Substitutions in a nanobody against a Flavobacteriales adenyltransferase

A protein surface that mixes aromatic rings with charged side chains poses a double problem. A binder must fit closely enough to displace water from the rings, yet leave each charge it covers with a suitable partner. The site considered here, on nicotinic acid mononucleotide adenyltransferase from Flavobacteriales, is of this kind, with strands that carry tyrosine, tryptophan and phenylalanine among glutamate and lysine. All structures and binding outcomes below are computed predictions, and none has been measured in an experiment.

The target sequence is: MRKIVLVLMMLFVGLVYSQEDKKVTYEQKGDLVQATYYYDNGQVEQQGFFKQEKLHGEWKYYNEEGKEIAVGSYNLGKKVGKWTFKNDDSTKEVEYLDGKVINVSEVANSGS

The starting nanobody is: QVQLVESGGGVVQAGGSLRLSCAASGSVYNIDAMAWYRQAPGNVRRLVAAIRTFSERTNYEDSVRGRFTISRDNAENTVSLQMNSLKPEDTAIYYCNVRLLPTVKSSSYNSWGQGTQVTVSS

Modelled complex:
Amino acid sequence: MRKIVLVLMMLFVGLVYSQEDKKVTYEQKGDLVQATYYYDNGQVEQQGFFKQEKLHGEWKYYNEEGKEIAVGSYNLGKKVGKWTFKNDDSTKEVEYLDGKVINVSEVANSGS
Amino acid sequence: QVQLVESGGGVVQAGGSLRLSCAASGSVYNIDAMAWYRQAPGNVRRLVAAIRTFSERTNYEDSVRGRFTISRDNAENTVSLQMNSLKPEDTAIYYCNVRLLPTVKSSSYNSWGQGTQVTVSS
């Protein structure tokens, strides 16, 4: 009974989402919705939460090879706290207060 | 719910340069990508350049690669298109586009500006 209900809900939710260009899945978690977005190759592009249809909580971003390229947090659509951005050459840390940058540091990656 | 204002269009001689700018306002927290499209007379609107918000990965139409550069500031919701070595075939209306992440309540995730005319005379 529980398994049948979950399958039907996922099929219904999947049908609604499939009418859009970007592949995404959603999972309700209390008053948050966890969203996972995918590249065309099936790898996770980004994942995080929505609250009241605004980005909220921790969000992680990946390249097409599955490597994490950014991580940080939102409070109802505004970046807050420490954000880390990585590329092949460096790691950049940006501190946000209510969506505004208040500190930046950047360190070259070793072995590059 | 996202408003886009383009600027920087105009008339320029072949070989010249223009810089387009687009400012996004309103419900901008869900922007996933920003782009420029163009529509020449008698043609469909086509992608010129796009940039992803976090990876900053860019994509260009082949005919503009090496001549046009799309950029944005990480802290701003402004996208620019530097257009160099302009040719008469670049003449078109240029439209700013933002792509919003789809949500459970909304499947509409593209917003368009009103367009700005670029005319390249030979």

Residues are numbered sequentially along each chain, without an antibody numbering scheme. The binder's three variable loops are CDR1, CDR2 and CDR3. Each design is made from, and compared with, the best one so far, called the working design.

The first design makes S107E in CDR3, where the serine has no lasting contact with the target. Predicted affinity shows no real departure from the starting design, which is retained. The binder shifts, but the glutamate also finds no stable partner, so its charge probably has little to act on.

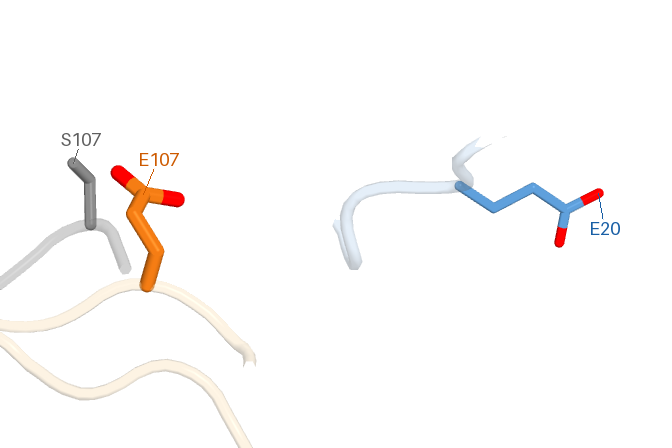
S107E is shown with target E20, with the old side chain in gray, the new one in orange and the target in blue. These views use one predicted model apiece and draw its polar contacts as dashes; some don't hold up in repeat predictions, and the text doesn't count them.

V104I+S107A changes the same serine together with a CDR3 valine that rests against target Y26. The predicted effect on binding is neutral, and the pair is not kept. In a shifted pose, I104 still meets target Y26 and adds a backbone hydrogen bond to it. There seems to be room for the extra carbon, though no evident benefit.

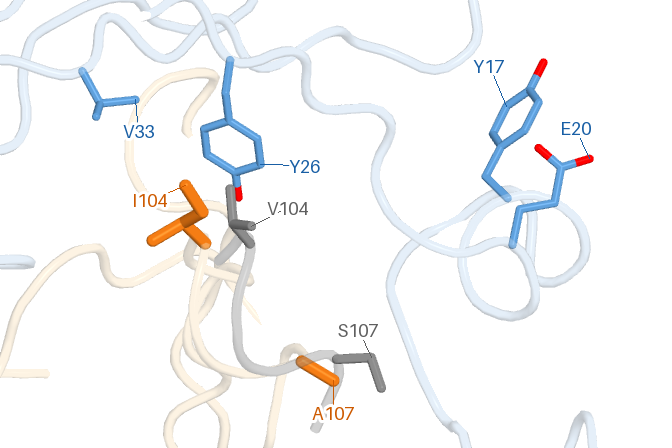
V104I+S107A is shown with target Y17, E20, Y26 and V33.

S107A alone removes the hydroxyl from the unengaged serine. Modelled binding is preserved, and the working design stays as it is. Alanine makes no lasting contact either, which suggests that this position lies outside the functional interface.

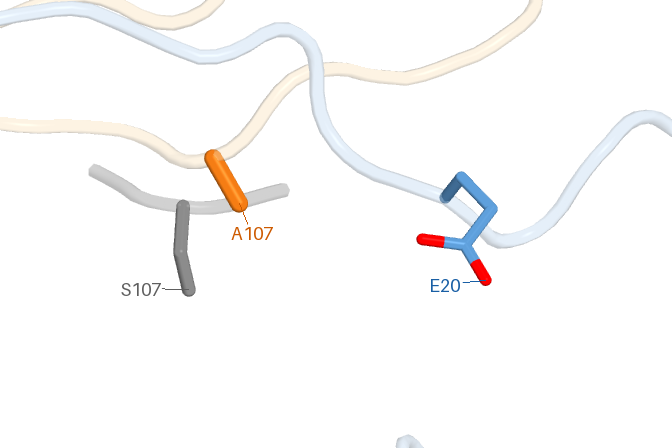
S107A is shown with target E20.

D32H+T103A alters two loops. In CDR1, D32 forms a salt bridge with target K22 but lies near the like charge of target E45. In CDR3, T103 touches target F50 and makes a backbone hydrogen bond to target Y26. In this binder, the pair does not appreciably alter predicted binding and is set aside. The pose shifts, H32 hydrogen bonds to target E45, and binder Y29 leaves target G77. A103 keeps the threonine's contacts, consistent with a backbone bond needing no side-chain hydroxyl.

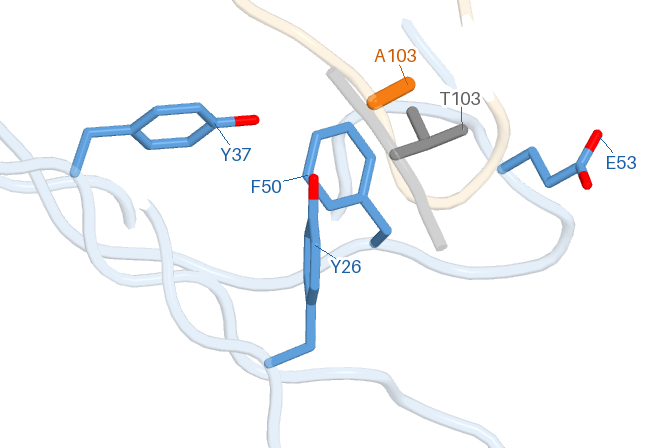
T103A is shown with target Y26, Y37, F50 and E53.

D32N+Y109N turns the aspartate near target K22 and E45 into an amide and replaces a CDR3 tyrosine that has no stable target contact. The pair yields a binder predicted to be tighter, which becomes the working design. N32 hydrogen bonds to target Q46, while N109 remains unengaged. Relief of repulsion from target E45 may outweigh the lost salt bridge. However, the histidine design also removed the acid without a net gain, and neither asparagine is tested alone, so the credit belongs to the pair.

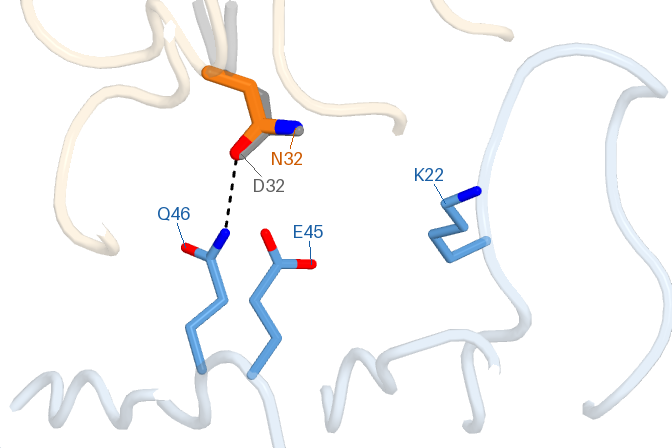
D32N is shown with target K22, E45 and Q46.

L101T replaces a CDR3 leucine nestled against target Y37, Q46 and W59. Predicted affinity declines, and leucine stays. The variant cannot be placed reliably on the target, so its contacts are unknown. Threonine is probably too short and polar to cover these rings as leucine does.

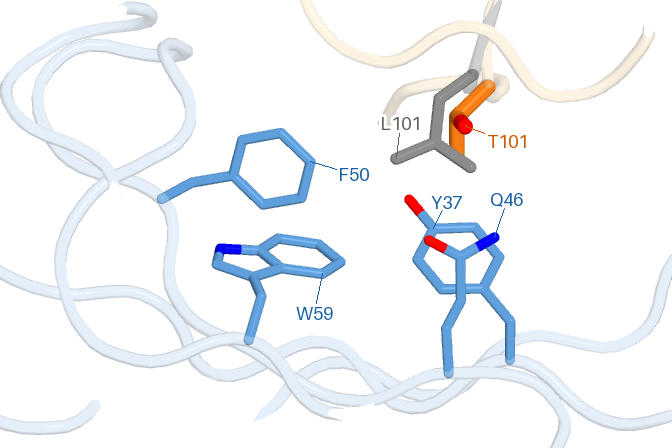
L101T is shown with target Y37, Q46, F50 and W59.

P102G replaces the neighboring proline, which lies against target Y37 and hydrogen bonds to it through the backbone. The computed effect on binding is detrimental, and proline is retained. No dependable pose emerges. Glycine removes the ring's contact surface and frees the backbone, and either change could unsettle the loop.

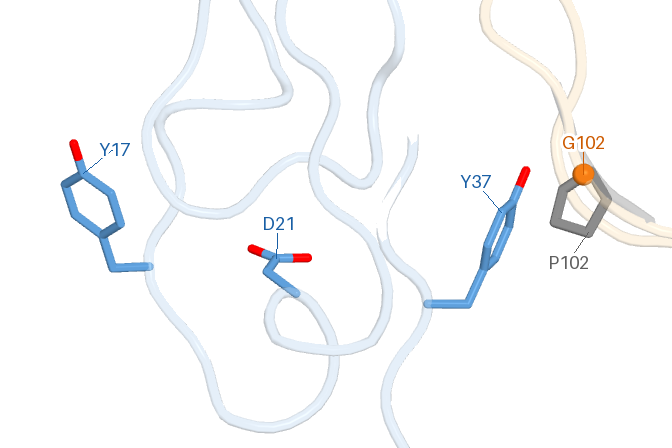
P102G is shown with target Y17, D21 and Y37.

F54L acts in CDR2, where the phenylalanine contacts target Y61, A70, W83 and F85. Predicted binding is greatly improved, and the substitution joins the working design. The binder settles into a new pose, with L54 against target W59, Y61 and W83, and the backbones of binder T53 and L54 bonded to target K79. Farther away, binder Y29 gains a backbone-to-backbone hydrogen bond with target L55. The smaller, nonplanar leucine apparently fits among the rings in a way that lets these polar groups meet.

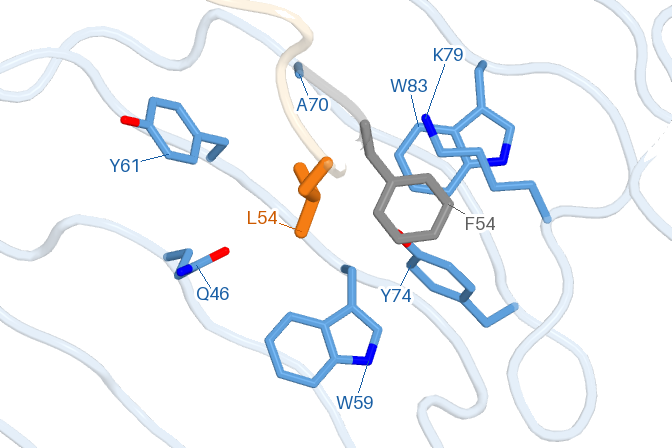
F54L is shown with target W59, Y61, K79, W83 and nearby residues, with the old binder laid onto the new pose.

Y29N replaces that CDR1 tyrosine, which leans on target K54 and G77 besides bonding to target L55. In this binder, the substitution sharply reduces predicted binding and is dropped. N29 keeps only the contact with target G77, and CDR2 loses bonds to target K79 and Y96. The ring may brace the whole pose, which would explain how a side-chain change can cost a backbone bond.

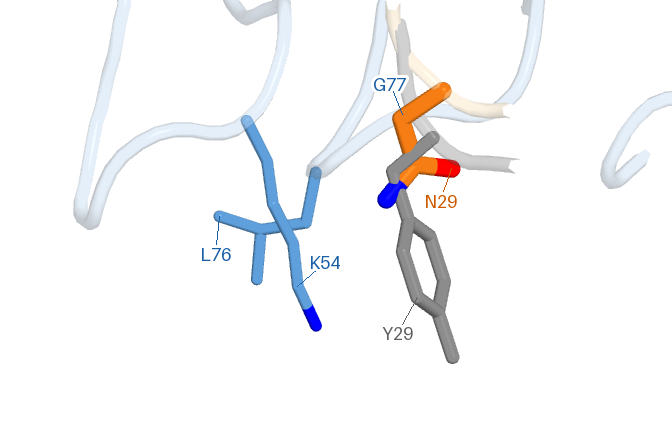
Y29N is shown with target K54, L76 and G77.

S55N enlarges a CDR2 serine that sits against target Y61. It yields a binder expected to be looser, so serine stays. Asparagine touches the same target residue, and the contacts do not explain the loss.

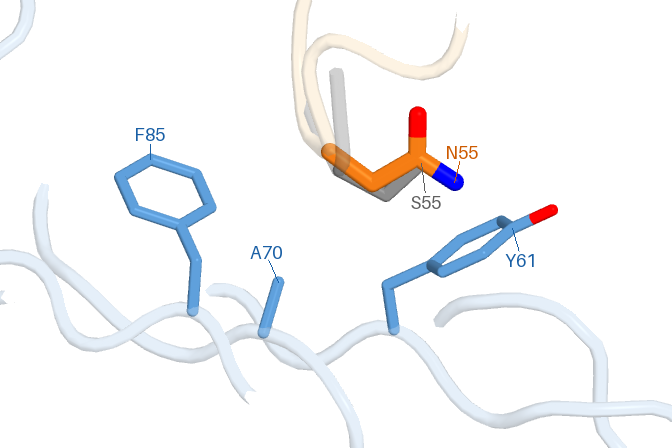
S55N is shown with target Y61, A70 and F85.

R52K exchanges one positive side chain for another in CDR2. The arginine forms a salt bridge with target E45 and both touches and hydrogen bonds to target Y61. Predicted affinity improves, and K52 enters the working design. Lysine keeps the salt bridge but gives up target Y61, while binder R57 gains a hydrogen bond to target Y39. The charge pair seems to be what matters, and a compact amine may supply it with less crowding than a broad guanidinium group.

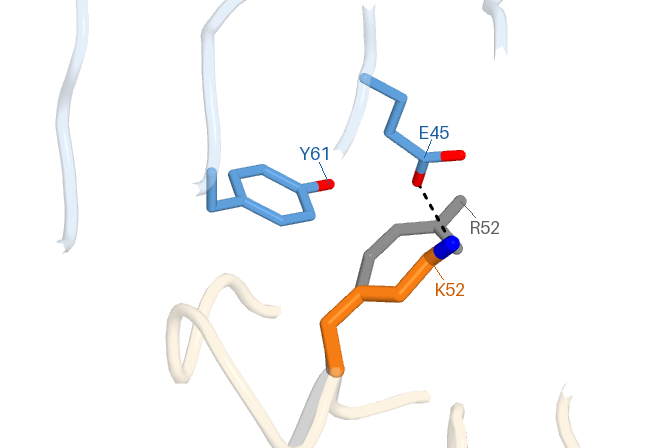
R52K is shown with target E45 and Y61.

T103L replaces a threonine that now touches target F50 and E53, hydrogen bonds to the latter and keeps its backbone bond to target Y26. The predicted effect is strongly detrimental, and threonine is retained. The variant has no reliable placement. Since alanine was tolerated in an earlier pair, leucine's bulk is a likelier cause than the missing hydroxyl, although that comparison comes from a different working design.

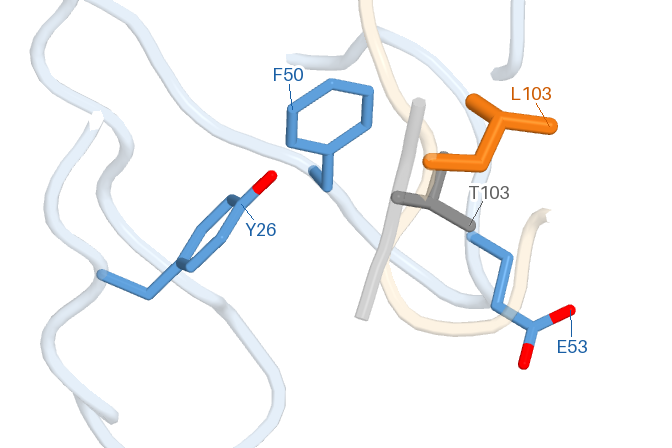
T103L is shown with target Y26, F50 and E53.

L54G+S55K changes the leucine lodged among target Q46, W59, Y61 and W83, and the serine beside target Y61. Modelled binding is severely impaired, and the pair is discarded. How this variant would sit is uncertain. Glycine may leave a hollow among the rings and lysine may crowd them, but the two effects cannot be separated.

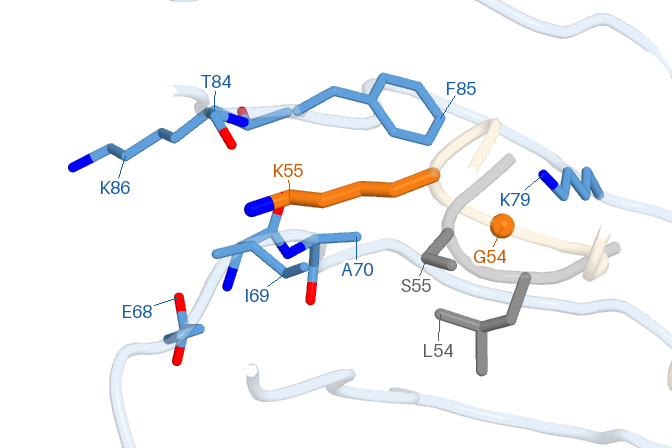
L54G+S55K is shown laid onto the earlier design's pose, with target I69, A70, K79, F85 and nearby residues.

P102F replaces the proline on target Y37, whose backbone now bonds to target Y26 as well. In this binder, the substitution greatly reduces predicted binding and is not kept. No trustworthy pose results. With both glycine and phenylalanine faring poorly, the position probably depends on proline's compact shape and restricted backbone, which hydrophobic bulk cannot replace.

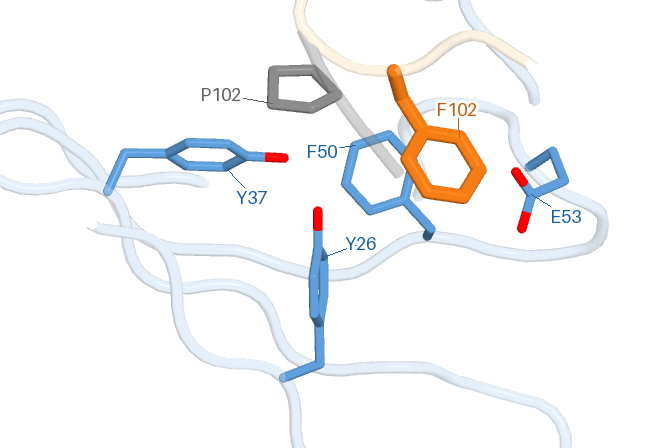
P102F is shown laid onto the earlier design's pose, with target Y26, Y37, F50 and E53.

L54F restores the starting residue in place of the leucine that meets target Q46, W59, Y61 and W83. It yields a binder predicted to be much looser, so leucine stays. The pose shifts, and F54 reaches target F85 but misses target Q46 and W59. The backbone bonds to target K79 and L55 disappear. This reversal supports the inference that the shape of residue 54 governs how the binder seats.

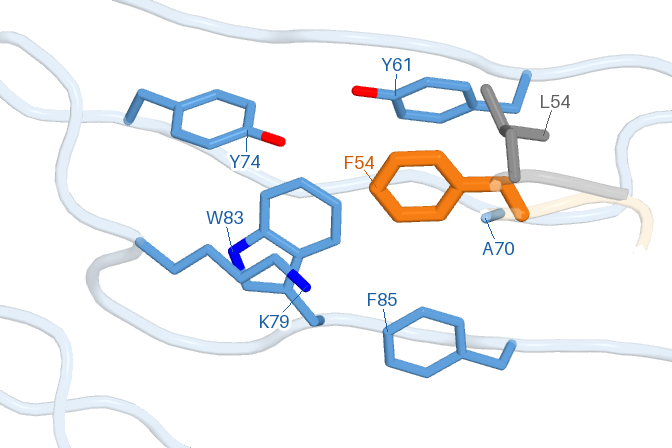
L54F is shown with target Y61, K79, W83, F85 and nearby residues, with the old binder laid onto the new pose.

T53D+L54I changes that leucine and the preceding threonine, both bonded through the backbone to target K79. Computed affinity declines, and the working design stands. D53 forms a salt bridge with target K79, but binder E56 loses its own, so one charge pair merely replaces another. In the shifted pose, I54 resembles phenylalanine in touching target F85 and missing W59. Isoleucine's branching near the backbone may fit less well, though either substitution could be responsible.

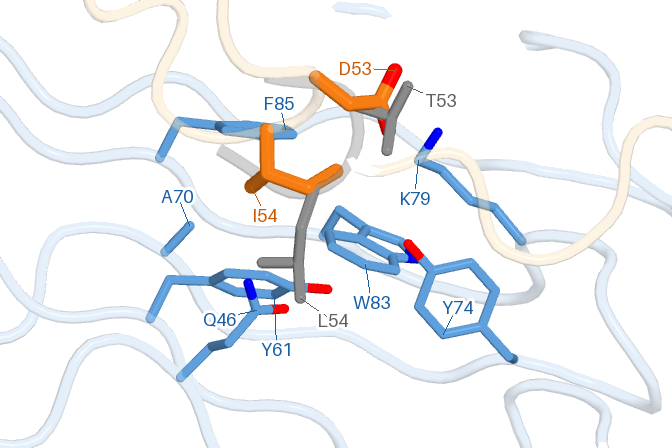
T53D+L54I is shown with target Q46, Y61, K79, W83, F85 and nearby residues.

K105Y replaces a CDR3 lysine that lies along target E53 and makes a backbone hydrogen bond to it. The predicted effect is strongly detrimental, and lysine is retained. Y105 touches target F50 and E53 but lacks the backbone bond. The binder shifts, and its Y29, N32 and T53 lose their hydrogen bonds to target L55, Q46 and K79, respectively. New contacts, including a salt bridge from binder D73 to target K92, apparently fail to compensate.

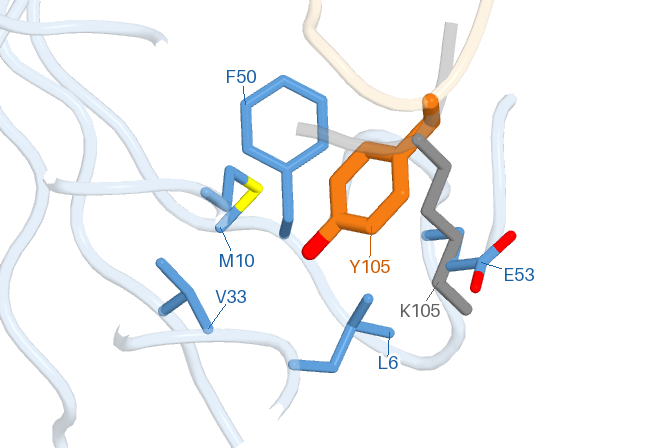
K105Y is shown with target V33, F50, E53 and nearby residues, with the old binder laid onto the new pose.

R57F+P102K changes the proline on target Y37 and a CDR2 arginine that pairs with target E64, hydrogen bonds to target Y39 and lies across target Y61 and I69. Predicted binding is severely impaired, and neither substitution is kept. F57 retains only target I69, while K102 keeps the backbone bonds but no longer rests on the ring of target Y37. Losses in either loop could account for the result.

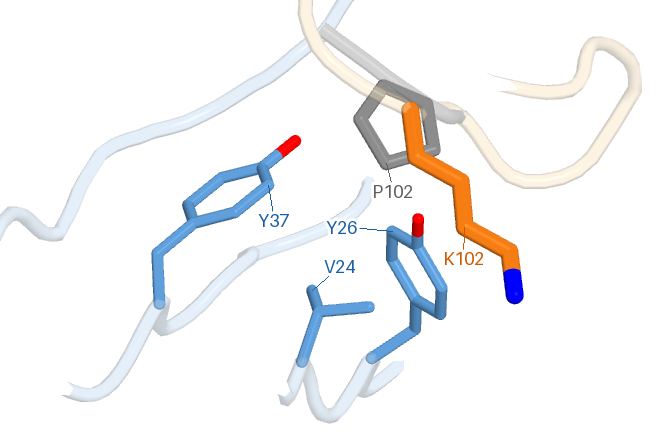
P102K is shown with target V24, Y26 and Y37.

The best design overall carries D32N+R52K+F54L+Y109N. It is predicted to bind far better than the starting nanobody, and its interface is modelled with confidence.

Its sequence is: QVQLVESGGGVVQAGGSLRLSCAASGSVYNINAMAWYRQAPGNVRRLVAAIKTLSERTNYEDSVRGRFTISRDNAENTVSLQMNSLKPEDTAIYYCNVRLLPTVKSSSNNSWGQGTQVTVSS

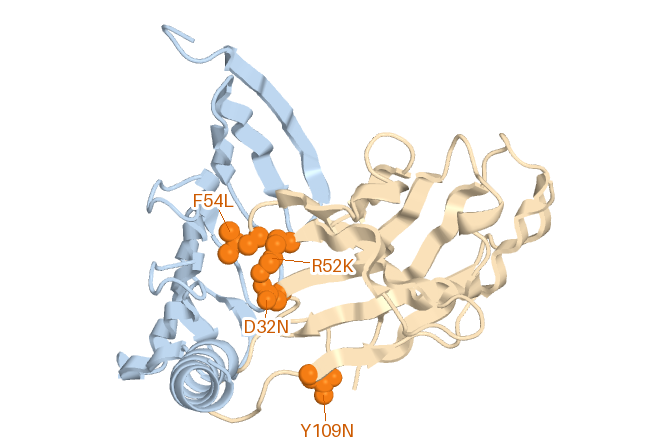
The whole final complex is shown with the target in pale blue, the binder in pale orange and the side chains that differ from the start as orange spheres.

Against this target, the predictions favor side chains that fit the aromatic surface while letting the binder's backbone form hydrogen bonds. The clearest case is binder position 54, where leucine suits target W59, Y61 and W83 far better than phenylalanine. In CDR3, they favor leucine at 101 and proline at 102 against target Y37, a small residue at 103 beside target F50, and lysine at 105 along target E53. In CDR1, they favor tyrosine at 29 against target K54 and G77.

Around these contacts, the favored binder has lysine at 52 opposite target E45 and a small serine at 55. It also has a neutral amide at 32 by target Q46, threonine at 53 by target K79 and arginine at 57 opposite target E64, although the evidence for these three comes only from paired substitutions. Binder position 107 appears indifferent to the changes tried. The predictions discourage trimming the side chains at 29 and 101, replacing the proline, or adding bulk at 54, 55, 103 and 105, even where an aromatic partner lies within reach.